Designing a helical minibinder for a Sel1 repeat protein

The site on this Sel1 repeat family protein from Alphaproteobacteria posed a problem of mixed chemistry. Its helices and loops presented aromatic rings and aliphatic groups, which are generally best covered by nonpolar side chains, right beside glutamates, asparagines and a histidine, which need water or a hydrogen-bonding partner. A binder had to cover the first kind without stranding the second.

Target sequence: MMTRFFLIFSMIATLFAATANADNAKGEEAYANGDYALALKEFSAAAEKGDMNAQYNLGVMYEHGNGVEQSDKKAAEWYQKAADNGHPEAPMALQLLYEYF

Starting design, a minibinder of 80 residues: SREARREELKAQIYEISDAMLVSRIRQAAVVRKLIAMEENGDDDEELEEALIAELLQLQADYPIMDAEYKRLMAQIKALA

Predicted starting complex, target first:
């Protein structure tokens, strides 16, 4: 008798709990709104605490030049930290940056 | 030219990777809102249904974006 709501909600709540960090969440919202100054501030705070998603997000910001001076070197440094912390997309981002871009 | 095509592919990869990041951000925001509604006893059934529908659509669209990302990667690799 479990409804679709309870099953979906339980699965989503489990995934969300594994990645919860308030500074990164604020940074992500700012990023999606184009507020790159706030995104940089919040991602930097979370990344200093070891948040692998924030470290990956800083890598994206430096690679694209969003809110910061574009720098492949800084992007690679942040992607490497994210990869070291287990971020699933960071190794491919590094490979693109070093080998194909 | 090959160089012009590489720059075009790079721009497309950046565009799709940014769209994928924004999608994951929106998915997380919807989940946070749904959790907050449950914790606060917020019984707005219309909003809850709309958020769940949005989440399901975002989750359906994500693999399509991922496939396009991988397709673009294969193309830029072919130029290397």
């Amino acid at each position: 008798m479990m409804t679709r709501f309870f099953l979906i909600f339980s699965m989503i709540a489990t995934l969300f709990a594994a990645t919860a960090n308030a500074d990164n969440a604020k940074g992500e919202e700012a990023y999606a709104n184009g507020d790159y100054a706030l995104a940089l501030k919040e991602f930097s705070a979370a990344a200093e605490k070891g948040d692998m998603n924030a470290q990956y997000n800083l890598g994206v910001m430096y690679e694209h030049g969003n809110g910061v001076e574009q720098s492949d070197k800084k992007a690679a440094e942040w992607y490497q930290k994210a990869a070291d912390n287990g971020h699933p997309e960071a190794p491919m981002a590094l490979q693109l940056l070093y080998e194909y871009f | 030219s090959r160089e012009a095509r590489r720059e075009e592919l790079k721009a497309q990869i950046y565009e799709i990777s940014d769209a994928m990041l924004v999608s994951r951000i929106r998915q997380a925001a919807v989940v946070r809102k749904l959790i907050a509604m449950e914790e606060n006893g917020d019984d707005d059934e219309e909003l809850e249904e709309a958020l769940i529908a949005e989440l399901l659509q975002l989750q359906a669209d994500y693999p399509i974006m991922d496939a396009e990302y991988k397709r673009l990667m294969a193309q830029i690799k072919a130029l290397a």

The structures and the changes in binding described here were all computed, and none was measured.

In the starting design, the binder's first helix supplied most of the interface. Its Lys10, Ile13 and Tyr14 gathered around target Phe101, and its Tyr14 and Asp18 made hydrogen bonds to target Glu63 and Tyr31, respectively. Farther along, binder Leu21 and Ile25 also lay against target Tyr31. From the second helix and the chain's end, binder Met73, Ile76, Lys77 and Ala80 covered target Met92, Leu96, Tyr100 and Phe101. Each mutation was made in the best design so far, the current lead, and compared with it.

In terms of predicted binding, Arg24→Glu made the binder far superior to the starting design. The arginine, in the first helix, had only grazed target Glu89, and the glutamate found no lasting partner. The binder shifted, however, bringing its Val22 onto target Ala32 and moving its Met73 from target Met92 to Phe101. The benefit may have come from this reseating, though the contacts did not show why reversing the charge caused it. This design became the current lead.

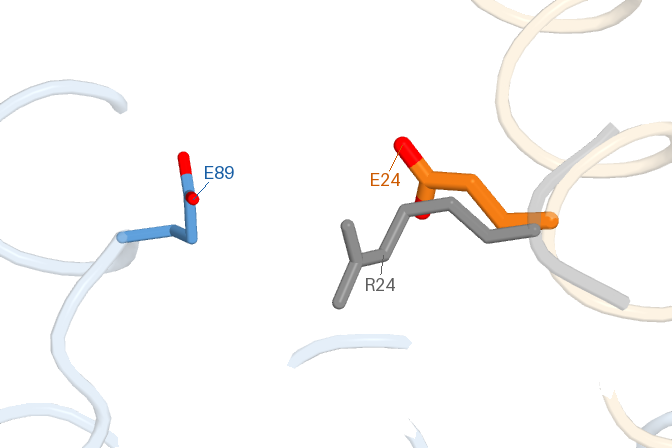
Arg24→Glu near target Glu89, with the old side chain in gray, the new one in orange and target residues in blue. Dashes in these pictures mark polar contacts in a single prediction; the text follows the consensus of the predictions, so the two can differ.

Ile76→Leu left predicted binding about where it was. In the second helix, the isoleucine had rested against target Phe101, and the leucine touched both Phe101 and Tyr100. Either isomer apparently offered enough nonpolar surface for these rings, and the lead kept isoleucine.

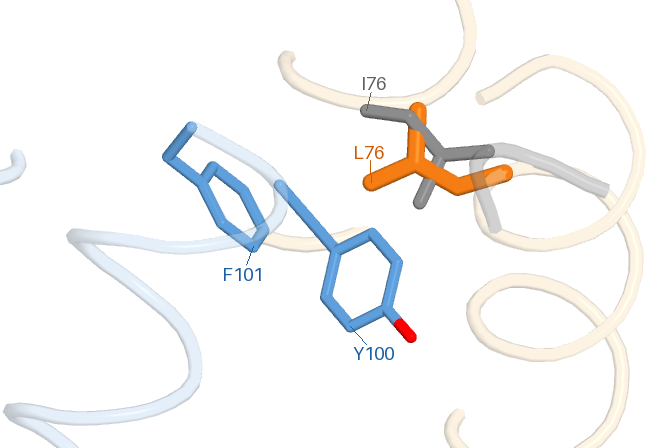
Ile76→Leu with target Tyr100 and Phe101.

Arg32→Lys seemed inconsequential for modelled binding. The arginine, late in the first helix, brushed target Ala18 and Ala25, while the lysine made no persistent contact. With the charge preserved and so little contact at stake, there was probably little to lose. Arginine stayed.

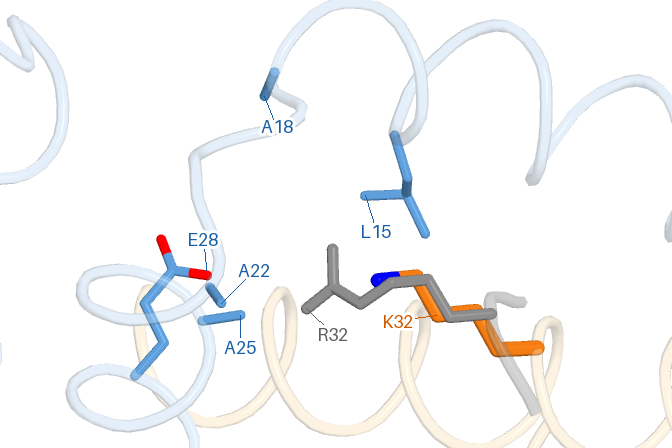
Arg32→Lys with target Leu15, Ala18, Ala22, Ala25 and Glu28.

With Tyr69→Leu in place, predicted binding fell. The tyrosine, in the second helix, had just reached target Leu96, and the leucine did not. The binder moved, its Met73 leaving target Phe101 for Met92 and its Ile76 meeting target Tyr100. The large ring may have helped position the helix despite its slight direct contact, and it was retained.

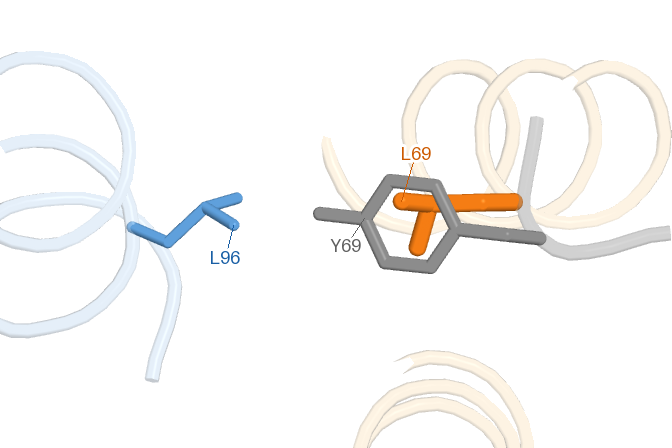
Tyr69→Leu with target Leu96.

The Arg6→Lys variant, modelled with the target, was seemingly no different as a binder. Both side chains, near the start of the first helix, made only glancing contact with target Tyr100. One long, positively charged residue evidently could stand in for another, and the lead was unchanged.

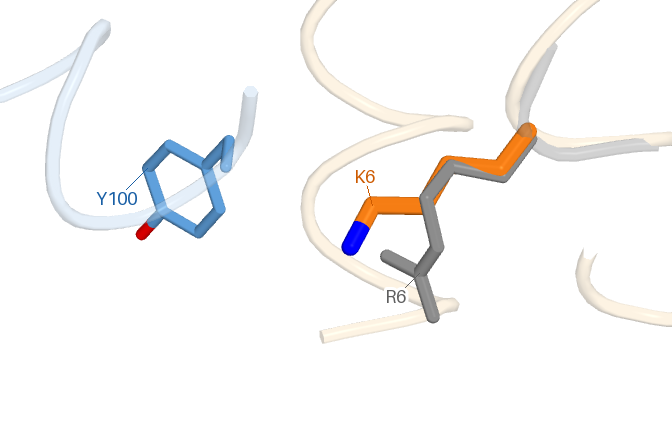
Arg6→Lys with target Tyr100.

Asp18→Glu made the binder inferior to the current lead in predicted binding. Like the aspartate in the middle of the first helix, the glutamate lay against target Tyr31 and formed a hydrogen bond to it, but binder Met73 lost target Phe101. The extra methylene perhaps preserved the local bond at the expense of fit elsewhere. The mutation was dropped.

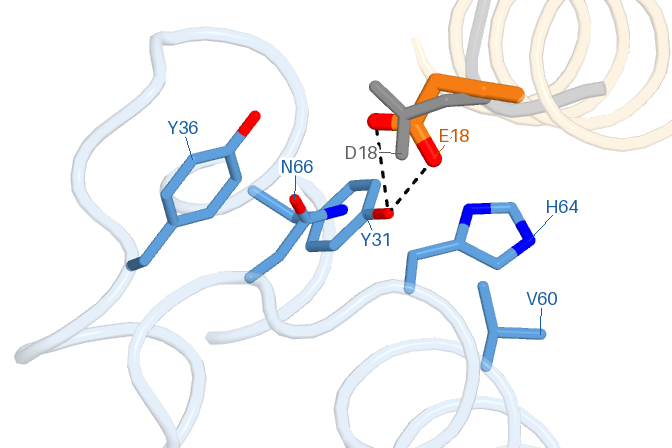
Asp18→Glu with target Tyr31, Tyr36, Val60, His64 and Asn66.

Asp18→Gln caused predicted binding to deteriorate sharply. Where aspartate had held target Tyr31, the glutamine design could not be placed reliably on the target, so its contacts were unknown. Glutamine has glutamate's length without its charge, which suggested that the charge mattered as well as the reach. Aspartate remained.

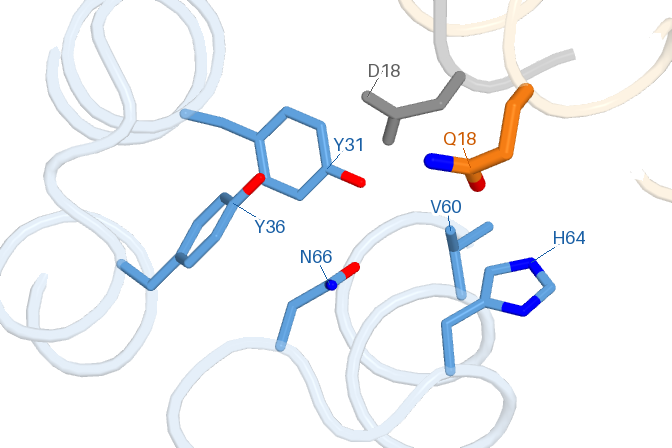
Asp18→Gln with target Tyr31, Tyr36, Val60, His64 and Asn66.

Ile25→Lys appeared highly unfavorable to modelled binding. The isoleucine, in the first helix, had lain against target Glu28 and Ala32. The lysine formed a salt bridge with target Glu28 and a hydrogen bond to Asn57, but the binder shifted, and its Met73 and Ile76 lost target Leu96 and Phe101, respectively. Burying a charge means stripping away water, and the new polar bonds probably repaid neither that cost nor the lost nonpolar contacts. The design was set aside.

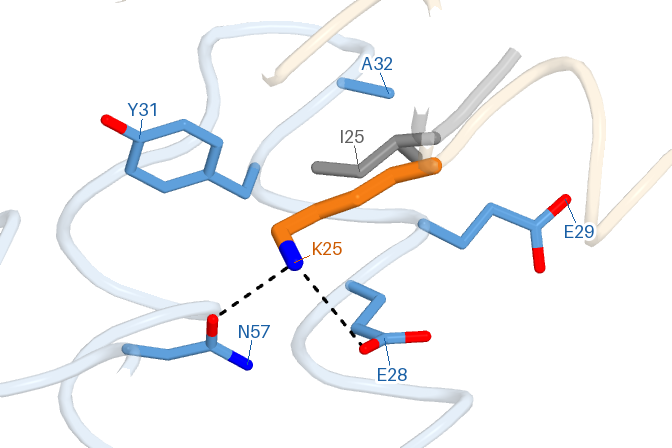
Ile25→Lys with target Glu28, Glu29, Tyr31, Ala32 and Asn57.

With Asp18→His in place, predicted binding fell steeply. No trustworthy arrangement of the complex emerged, so the fate of the hydrogen bond to target Tyr31 could not be read. Histidine is bulkier than aspartate and lacks its negative charge. Together with the glutamate and glutamine designs, it pointed to a need for a short acid, which the lead kept.

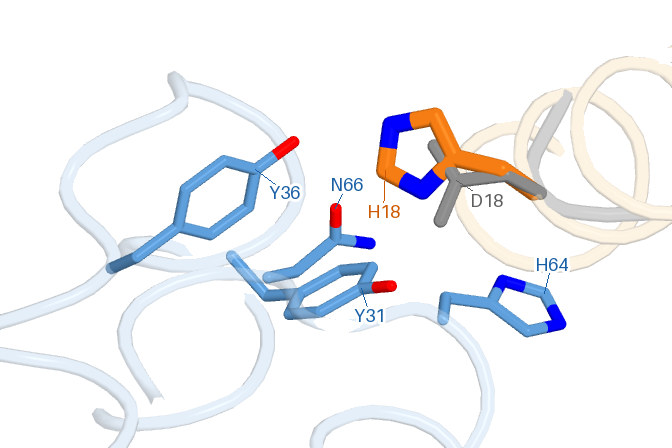
Asp18→His, laid onto the earlier design's pose, with target Tyr31, Tyr36, His64 and Asn66.

The Tyr14→Ile variant was modelled as a much weaker binder. From the first helix, the tyrosine had touched target Glu63, His64 and Phe101 and made a hydrogen bond to Glu63. Isoleucine kept only His64, and binder Met73 also came away from target Phe101. A short, branched side chain presumably could not span this patch, and it was not adopted.

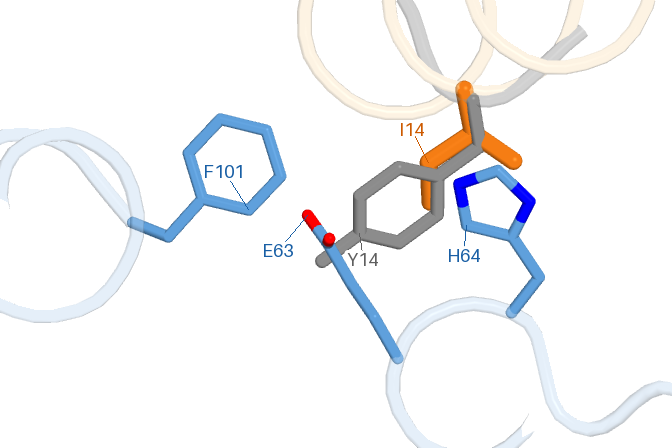
Tyr14→Ile with target Glu63, His64 and Phe101.

For predicted binding, Tyr14→Leu also ranked below the current lead, though less severely. Leucine still reached target Glu63, His64 and Phe101, but had no hydroxyl for the hydrogen bond. Among other changes, binder Lys10 gained a salt bridge with target Asp72, while binder Leu21 and Met73 lost target Tyr31 and Phe101, respectively. The two replacements suggested that covering the patch did part of the job and that tyrosine's ring and hydroxyl did the rest. Tyrosine stayed.

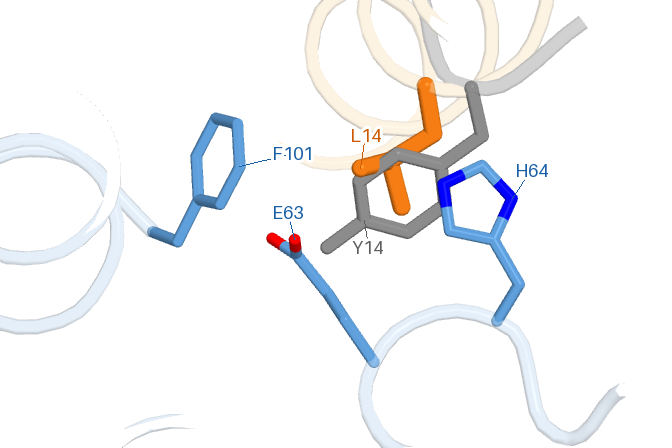
Tyr14→Leu with target Glu63, His64 and Phe101.

Ile13→Tyr weakened predicted binding. The isoleucine, in the first helix, had sat against target Phe101, whereas the tyrosine merely skimmed target Glu63 and Leu96. Binder Tyr14 lost its hydrogen bond to target Glu63, and both it and binder Met73 lost target Phe101. The larger ring seemed to have disturbed a closely fitted cluster, so isoleucine was kept.

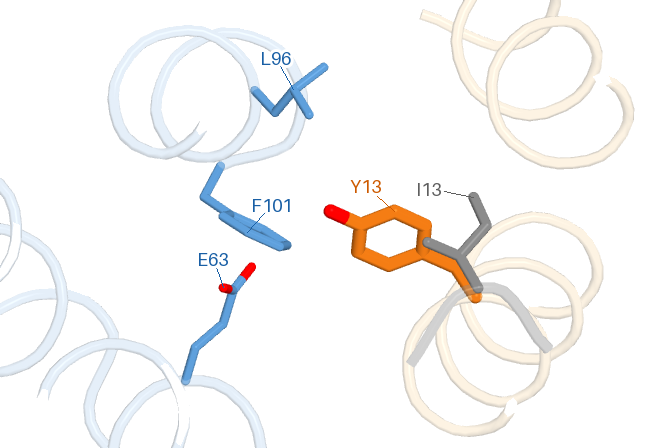
Ile13→Tyr with target Glu63, Leu96 and Phe101.

Met65→Leu proved favorable to modelled binding. Neither side chain at this position in the second helix made lasting contact with the target, so the contacts offered no explanation. Leucine is less flexible than methionine and suits helices well, and it might have steadied the binder's own fold. The mutation joined Arg24→Glu in the current lead.

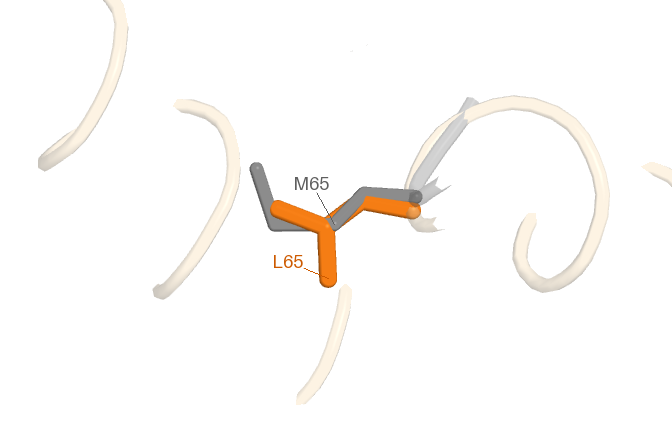
Met65→Leu, with no target residue close enough to be drawn.

With Ser17→Asn in place, predicted binding declined. The serine, in the first helix, had lightly touched target His64, and the asparagine pressed against it more fully. More contact was therefore no guarantee of improvement. The amide may have been crowded or partly buried without a partner, although the contacts did not settle this. Serine remained.

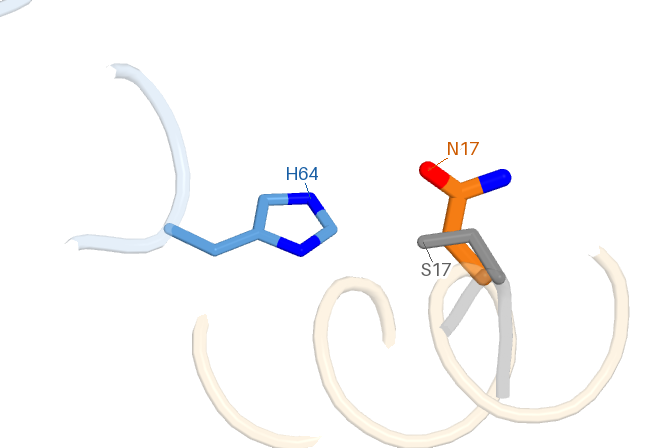
Ser17→Asn with target His64.

The Val22→Phe variant emerged from modelling as a far weaker binder. The valine, in the first helix, had fitted against target Tyr31 and Ala32, and the phenylalanine kept only Ala32. As the binder shifted, its Asp18 lost hydrogen bonds to target Tyr31 and Asn66, and its Arg26 lost one to the backbone of target Ala32. New contacts, including a salt bridge from binder Arg32 to target Glu28, did not compensate. The ring was probably too large for the space, and the design was discarded.

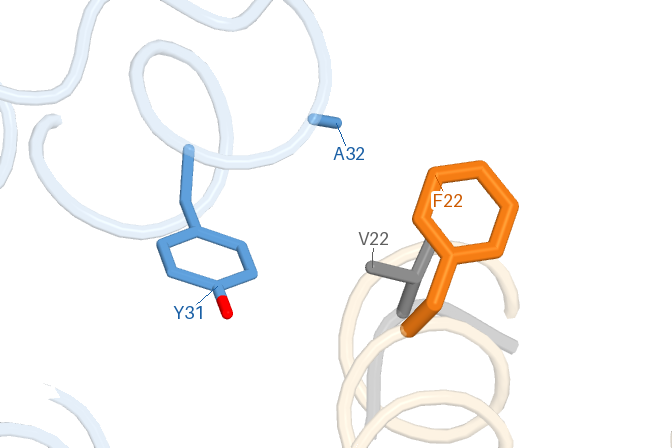
Val22→Phe with target Tyr31 and Ala32.

In predicted binding, Arg6→Leu left the binder far inferior to the current lead. The faint contact with target Tyr100 disappeared, binder Ile76 met that ring, and binder Tyr14 lost its hydrogen bond to target Glu63. These changes did not readily explain so large a fall. Since lysine had been tolerated, a long, positive side chain may have mattered here, perhaps because the target surface was acidic. Arginine was retained.

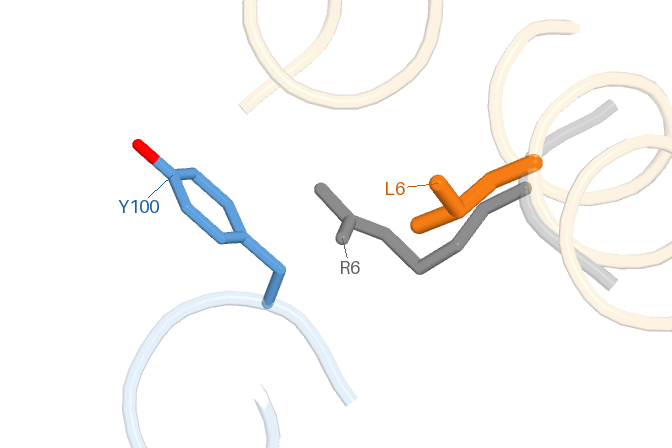
Arg6→Leu with target Tyr100.

Glu38→Leu held predicted binding steady. The glutamate, at the end of the first helix, had only grazed target Phe9, and the leucine made no stable contact. A nonpolar side chain presumably gained nothing without a surface to cover, and the lead kept glutamate.

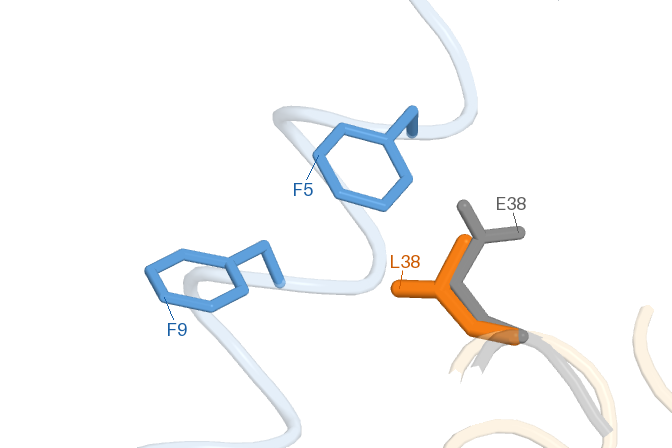
Glu38→Leu with target Phe5 and Phe9.

Ile25→Phe appeared favorable to modelled binding. Isoleucine had touched target Glu28 and Ala32, whereas phenylalanine lay against Glu28, Tyr31, Phe43 and Asn57. The binder shifted, bringing its Leu21, Ala29 and Arg32 onto target Val60, Glu29 and Ala25, respectively, while its Val31 left target Ile12. Lysine had also reached target Asn57, so the difference likely lay in filling this partly aromatic space with a broad, uncharged ring. This design became the current lead.

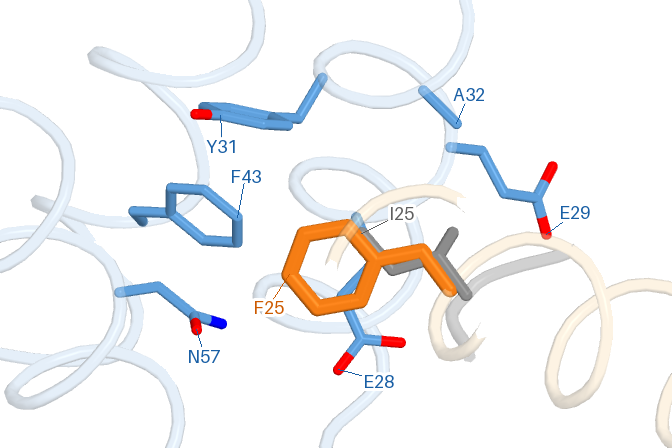
Ile25→Phe with target Glu28, Glu29, Tyr31, Ala32, Phe43 and Asn57.

The best design overall thus carried Arg24→Glu + Met65→Leu + Ile25→Phe. It had a confidently modelled interface and was predicted to bind far better than the starting design.

Final design: SREARREELKAQIYEISDAMLVSEFRQAAVVRKLIAMEENGDDDEELEEALIAELLQLQADYPILDAEYKRLMAQIKALA

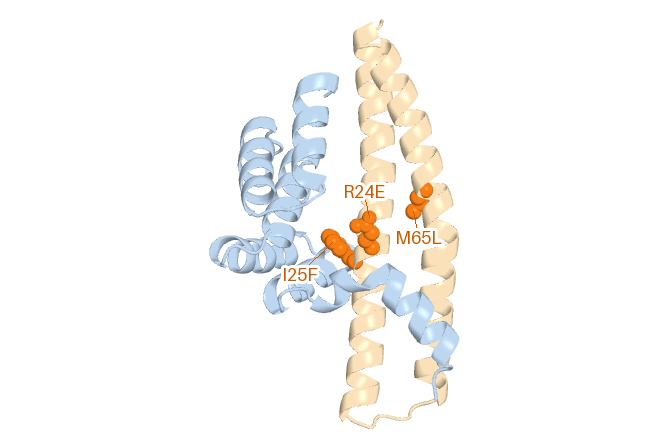
The whole final complex, with the target in pale blue, the binder in pale orange and the side chains that differ from the start as orange spheres.

Taken together, the predictions favored a binder that held two aromatic regions of the target at once. Around target Phe101, they favored an aliphatic residue at binder position 13, either isoleucine or leucine at 76, and tyrosine at 14 to cover the patch and bond to target Glu63. Binder Met73 completed this cluster, and its contact with target Phe101 was lost in several of the designs predicted to be weaker. Around target Tyr31, they favored aspartate at binder position 18, bonding to target Tyr31 and Asn66, a small nonpolar residue at 22 beside Leu21, and phenylalanine at 25 reaching toward target Phe43.

Where direct contact was slight or absent, the predictions favored a long, positive side chain at binder position 6, serine at 17, glutamate at 24, leucine at 65 and tyrosine at 69, for less certain reasons. They argued against large rings at binder positions 13 and 22, aliphatic replacements at 6 and 14, longer or neutral side chains at 18, and lysine at 25. On this target, a new contact was of little predicted value when it came at the expense of either aromatic region.